Nanobody substitutions against a cupin barrel protein

The target is the Cupin 2 conserved barrel domain-containing protein from leotiomyceta.

Target sequence: MSQDEAERKVREWGFNSVFTWTDRPNAHYPPHTHAGLTTHLILQGSLTLTYPDDEEPTKLVCGPGFRLDVDAHRRHEVWIGESGCTYVIGE

Starting nanobody, numbered sequentially along the chain: QVQLQESGGGLVQAGGSLKLSCTASGLISSLYAMGWFRQIARKKREFVASIDLYYGDINYLDSVKGRFIISRDDAKNTLYLQMNSLKPEDTAVYYCAAQTLVGPPQMVDLYDYWGQGTQVTVSS

Folding the sequences together gives this model.
């Protein structure tokens, strides 16, 4: 799936702000929140998500083709895989 | 631990130019990216432009590409936004912002530090 096709798909899901981002290998996003629902469509590489405020947090590994939705205000932490990660973000 | 101070806003006629400045002080070595956002009354802050301080990557809002130029002076720890061919729809409060992580520049929630804002008004 091309970047343009992926961005169109995320807009069709109903997100107004859509853009593609590539993180470098092993990047780390400490726990944080977003004001609204965010979606991530993985195109290349992988990322791992956890919700540290869950009673028994687990890590979710997200690879190509996976749609990851994070609810508004839900605190989450992310690690980028050793090959980096390219994904389309919708807000 | 980082303070951002904007300057350079004002009133300008459509088609005119302004240059915004943002000086960073404090623990500046912790910054990985800086950028500009703008806010029109009762709307969300909108990404305008950013520069990655480590790799030099630059990103622009599509509607300002070719009209706005982001740059920085490392010796002065100052970020600039040269705004050309200004339009009434560019009227907003412009904010300088900084990230301590290299992440998606469009995501307002990833910016740790914000300036107080400077008003830009473009009259027709």

All structures and binding outcomes here are computed predictions, not measurements.

Round 1 makes two substitutions in the binder, Y55W and L110T. Y55, in CDR2, rests against target R24, and L110, in CDR3, against target Y29 and H32. Predicted affinity is sharply reduced, so the starting sequence remains the working design. The variant cannot be placed reliably on the target, leaving no contacts to interpret.

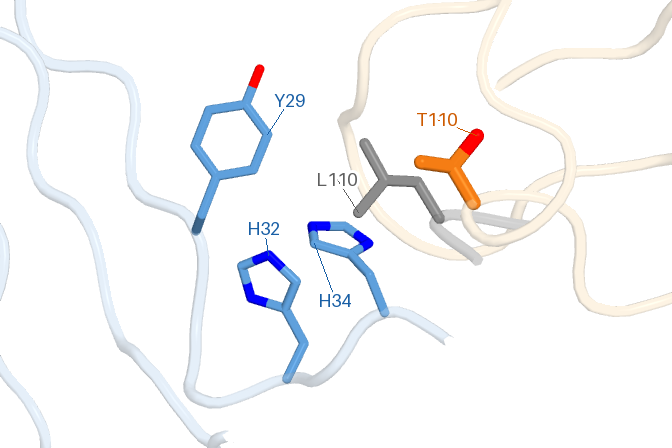
L110T near target Y29, H32 and H34, with the old side chain gray, the new one orange and target residues blue. Each close-up shows one of several predicted models, with close polar atoms joined by dashes; the text follows the consensus of the predictions, so the two can differ.

Round 2 tries V102I in CDR3, where valine grazes target W21, D23 and Y29. The variant is predicted to bind far more strongly, and it becomes the working design. Isoleucine makes the same faint contacts, so they do not explain the gain. Its extra carbon may help fill space or settle the loop.

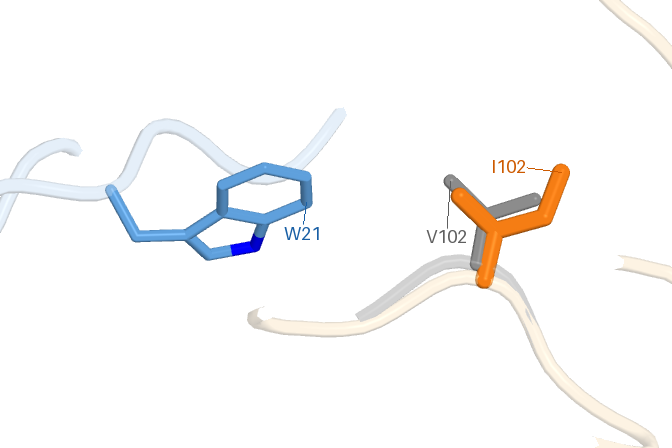
V102I beside target W21.

Round 3 combines Y54K and L110F. Y54, in CDR2, has no consistent target contact, while L110 now leans on target H32. The binder is expected to bind more tightly, and both substitutions are kept. K54 stays out of the interface, but F110 spans target Y29, H32 and H34. Binder N59, I102 and P104 gain contacts with target W21, Y29 and F19 respectively, while binder L101 leaves Y29. A phenyl ring plausibly suits its three aromatic neighbours, though neither substitution is tested alone.

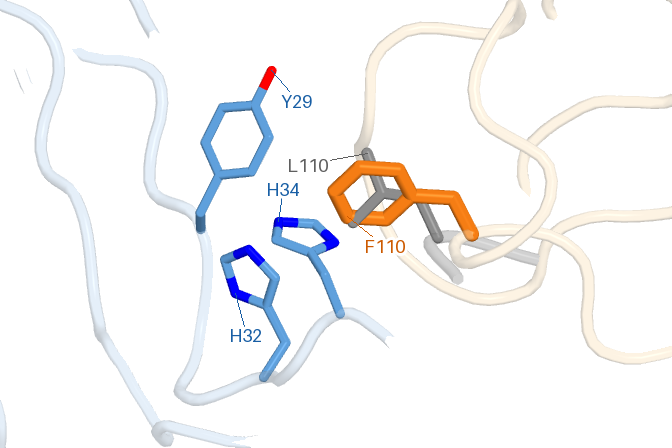
L110F among target Y29, H32 and H34.

Round 4 pairs G103V with F110W. G103 only brushes target Y29, and F110 lies against target Y29, H32 and H34. With these in place, the target is predicted to be engaged less well, and both are dropped. W110 keeps the same partners and V103 presses on target Y29, but binder I102 loses that ring and binder N59 loses target W21. The added bulk may displace neighbouring side chains.

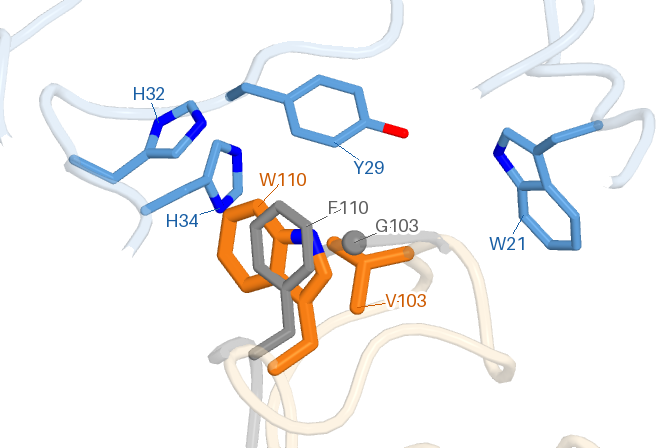
G103V and F110W with target W21, Y29, H32 and H34.

Round 5 introduces D109H and F110S. D109 lies against target H34 and hydrogen-bonds to it and to the backbone of target A35, while F110 covers the adjacent aromatic cluster. The modelled binder falls far short of the working design. No dependable bound arrangement emerges, perhaps because polar anchoring and ring packing are disturbed together.

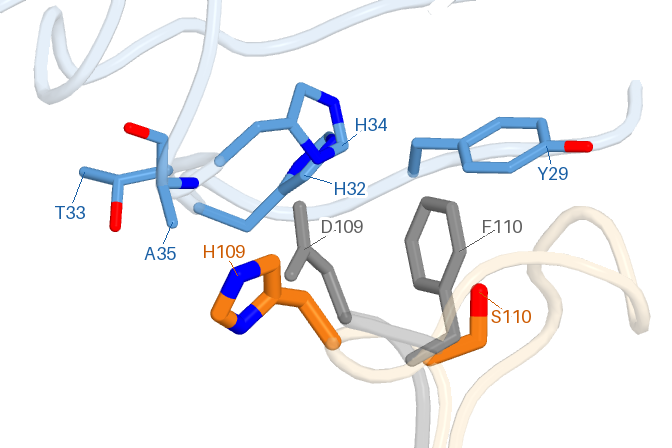
D109H and F110S with target Y29, H32, T33, H34 and A35.

Round 6 tests V108A, at a CDR3 position with no lasting target contact. The computed strength of binding stays about the same, and the working design keeps valine. Alanine finds no partner either, suggesting that this side chain contributes little.

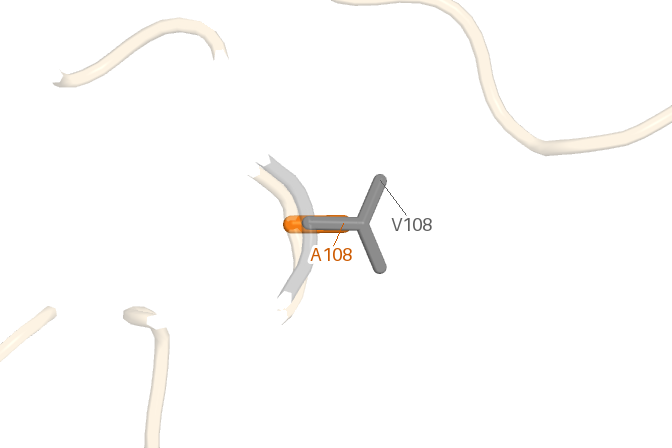
V108A, with no target residue near enough to draw.

Round 7 makes Y55D, replacing the ring that rests on target R24. Predicted affinity is greatly reduced, so tyrosine stays. D55 forms a salt bridge with R24, but binder D57 loses its own bridge to that arginine, and binder N59 and I102 lose target W21 and Y29. The likely lesson is that the new charge merely replaces an existing bridge while giving up ring packing.

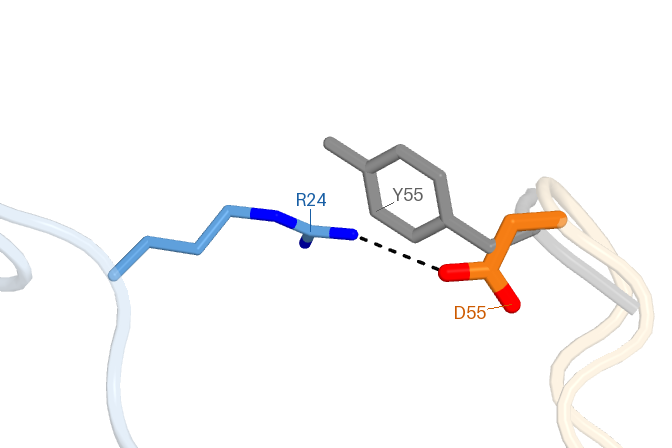
Y55D beside target R24, with the old binder laid onto the new pose.

Round 8 tries G103L, at the glycine that skims target Y29. The variant is predicted to bind more weakly than the working design and is set aside. L103 reaches target Y29 and H32, and binder L101 and M107 gain contacts too. However, binder I102, P104 and M107 lose target Y29, F19 and H34 respectively. A large side chain here seems to rearrange the loop's packing, so added contacts need not mean a better fit.

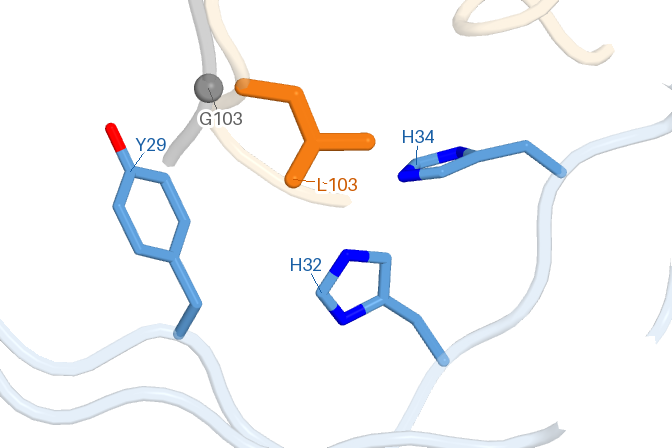
G103L with target Y29, H32 and H34.

Round 9 combines Y55F and Q106F, at residues touching target R24 and F19 respectively. The binder is expected to bind less tightly, and neither is kept. F55 still meets R24, and F106 spreads over target F19, W21 and I89, but binder P104 and M107 both lose F19. The new ring may compete with its neighbours, or the missing tyrosine hydroxyl may matter.

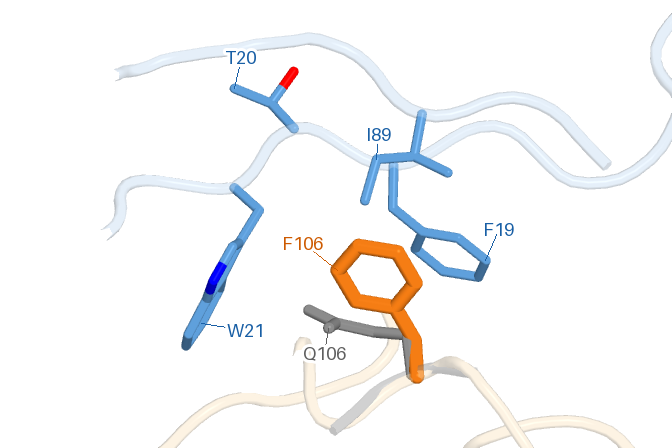
Q106F with target F19, T20, W21 and I89.

Round 10 makes D57N and P105D. D57 forms the salt bridge with target R24, and P105 sits on target W21. In the prediction, the target is engaged far worse than by the working design. N57 has no stable partner, and although D105 still touches W21, binder N59 and I102 lose their packing. Removing a charge pair and placing a carboxylate against a largely nonpolar ring could both be costly.

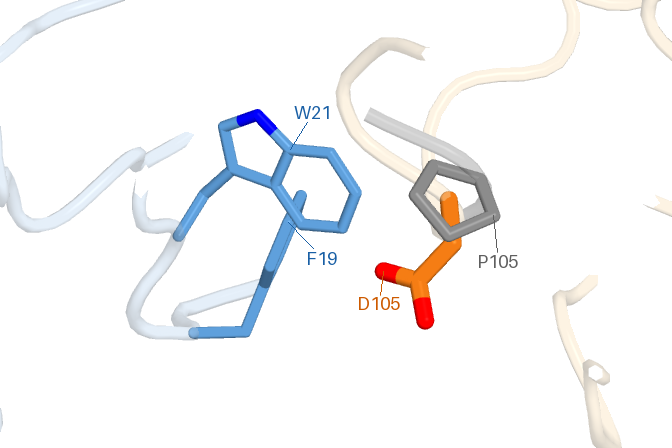
P105D beside target F19 and W21.

Round 11 introduces Q99R and L101G, at CDR3 positions that hold no regular contact with the target. This binder outperforms the working design in predicted binding, and both substitutions carry forward. Neither new residue engages the target, but binder I102 gains target A27. Binder M107 loses target E91, and binder D109 is no longer close to that like charge. The benefit is probably indirect, perhaps a loop adjustment that eases repulsion, and cannot be assigned to either substitution.

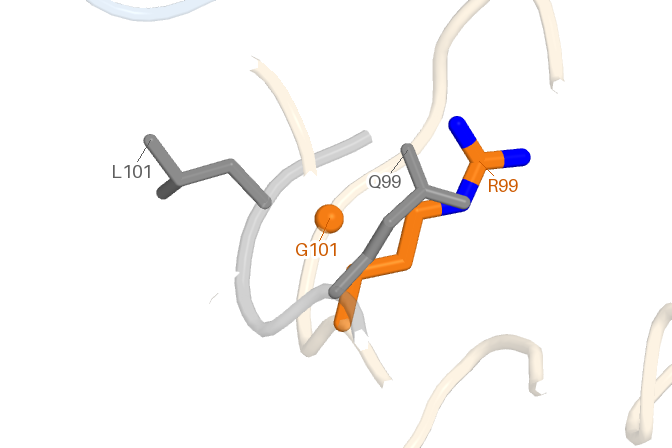
Q99R and L101G, with no target residue near enough to draw.

Round 12 pairs G103N with F110L. G103 lightly touches target W21 and Y29, and F110 covers target Y29, H32 and H34. The computed strength of binding shrinks greatly, and the pair is discarded. N103 meets Y29, but L110 retains only H34. Binder I102 loses target A27, and binder D109 is again near target E91. Reduced ring packing and a shifted loop may both contribute.

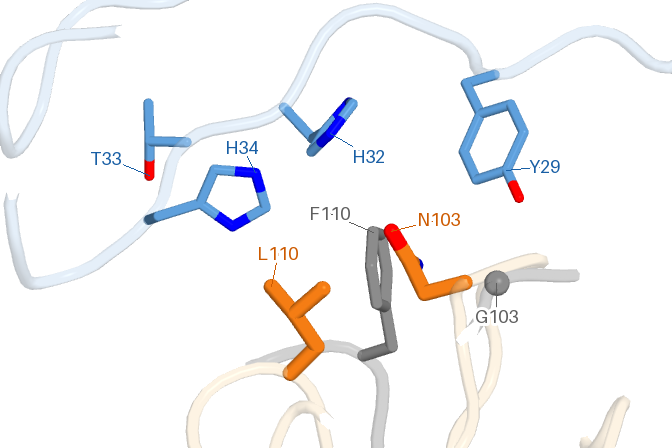
G103N and F110L with target Y29, H32, T33 and H34.

Round 13 tests I102L and G103S. I102 lies against target A27 and Y29, while G103 grazes target W21 and Y29. Predicted affinity drops steeply, leaving the working design unchanged. Both positions keep their partners, but binder D109 loses its hydrogen bond to target H34. The contacts hardly explain so large an effect; isoleucine's branching or glycine's backbone freedom may shape the loop.

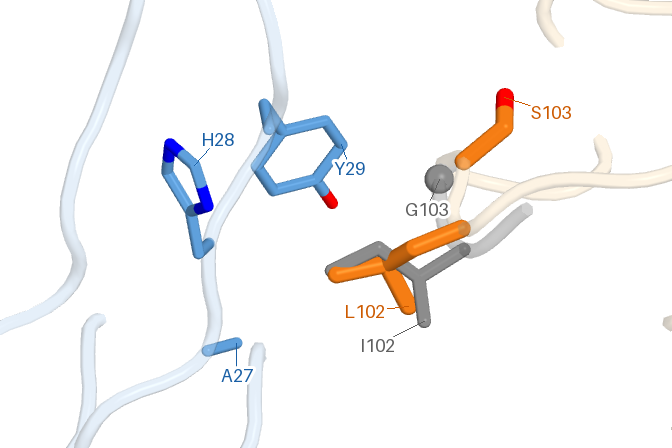
I102L and G103S with target A27, H28 and Y29.

Round 14 makes D109T, at the aspartate that hydrogen-bonds to target H34 and the A35 backbone. The variant is expected to show weaker binding, so aspartate stays. T109 gives up those contacts and bonds to the backbone of target T33 instead. A short hydroxyl side chain apparently cannot replace a carboxylate that reaches both partners.

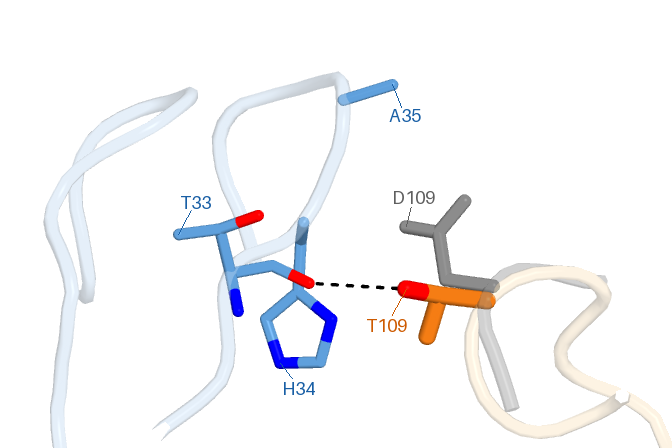
D109T with target T33, H34 and A35.

Round 15 combines P104L and F110G. P104 nestles among target W21, Y29 and I89, and F110 meets target Y29, H32 and H34. The binder is expected to bind far less tightly, and both are rejected. Its position on the target is too uncertain to describe, plausibly because it loses a loop-stiffening proline and a broad packing surface at once.

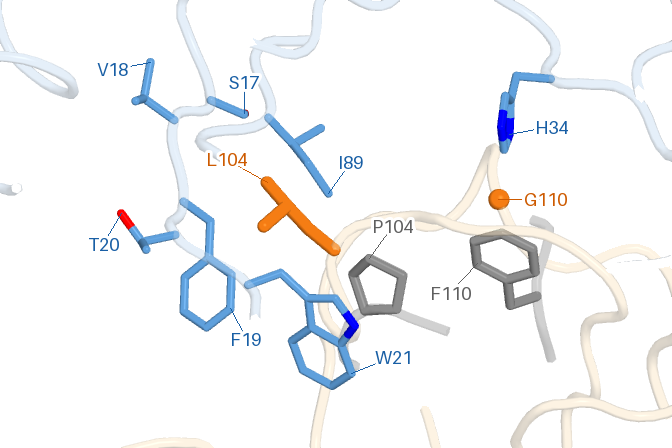
P104L and F110G with target S17, V18, F19, T20, W21, H34 and I89.

Round 16 joins P105G to D109T. P105 rests on target W21, and D109 bonds to target H34 and A35. With both in place, modelled engagement of the target is far worse, and neither is adopted. T109 again bonds to the target T33 backbone, and G105 scarcely reaches W21. Binder Q106 picks up W21, while binder M107 loses H34. The loss exceeds that from D109T alone, suggesting that proline's packing or rigidity matters.

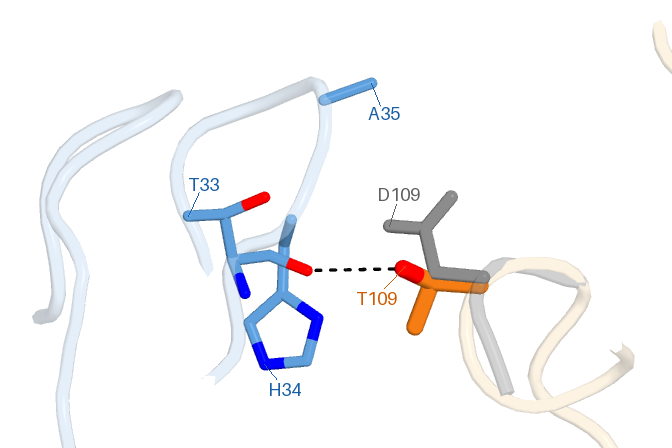
D109T beside target T33, H34 and A35.

Round 17 tries I102V and F110L, restoring two starting residues. I102 contacts target A27 and Y29, and F110 contacts target Y29, H32 and H34. This binder underperforms the working design in predicted binding and is not kept. V102 holds only Y29, L110 merely brushes the two histidines, and binder D109 loses its hydrogen bond to H34. The smaller side chains probably cover this surface less fully.

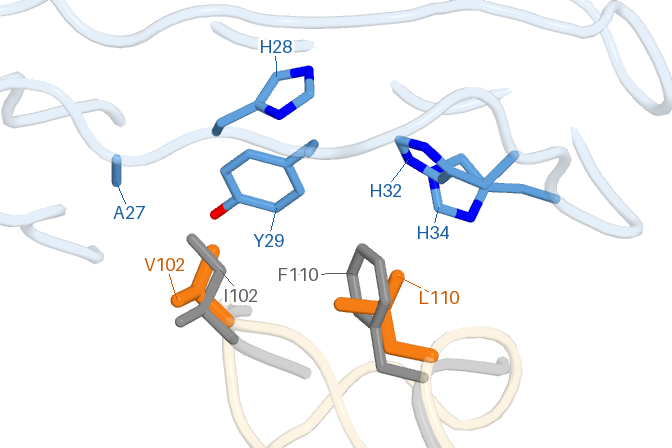
I102V and F110L with target A27, H28, Y29, H32 and H34.

The best design overall comes from round 11 and carries Y54K, Q99R, L101G, V102I and L110F. It is predicted to bind far better than the starting nanobody, with a confidently modelled interface.

Final sequence: QVQLQESGGGLVQAGGSLKLSCTASGLISSLYAMGWFRQIARKKREFVASIDLKYGDINYLDSVKGRFIISRDDAKNTLYLQMNSLKPEDTAVYYCAARTGIGPPQMVDFYDYWGQGTQVTVSS

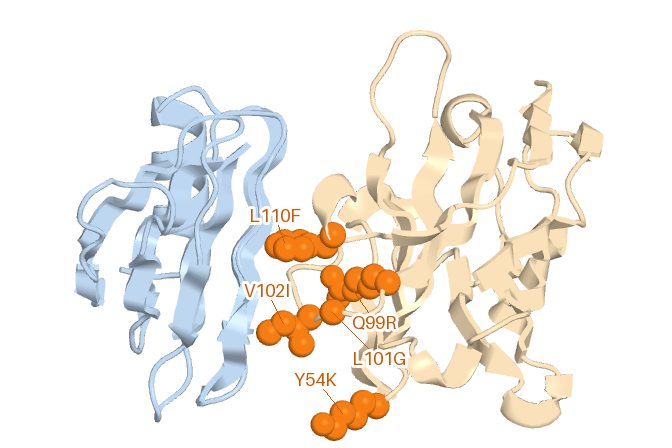
The final complex, with the target pale blue, the binder pale orange and side chains that differ from the start as orange spheres.

For this target, the predictions favor a CDR3 that lays nonpolar side chains across its aromatic surface. That means isoleucine at binder position 102 against target A27 and Y29, prolines at 104 and 105 against target W21, and phenylalanine at 110 across target Y29, H32 and H34. Binder Q106 meets target F19, and binder M107 meets target H34 and I89. Of these, only position 102 is tested alone, and 107 is never varied.

The favored polar anchors are binder D109, bonded to target H34 and the A35 backbone, and binder D57, paired with target R24 while binder Y55 packs against the same arginine. The predictions also favor keeping glycine at binder position 103. They argue against a second acid at 55, threonine at 109, small side chains at 110, and bulk that gains contacts at its neighbours' expense.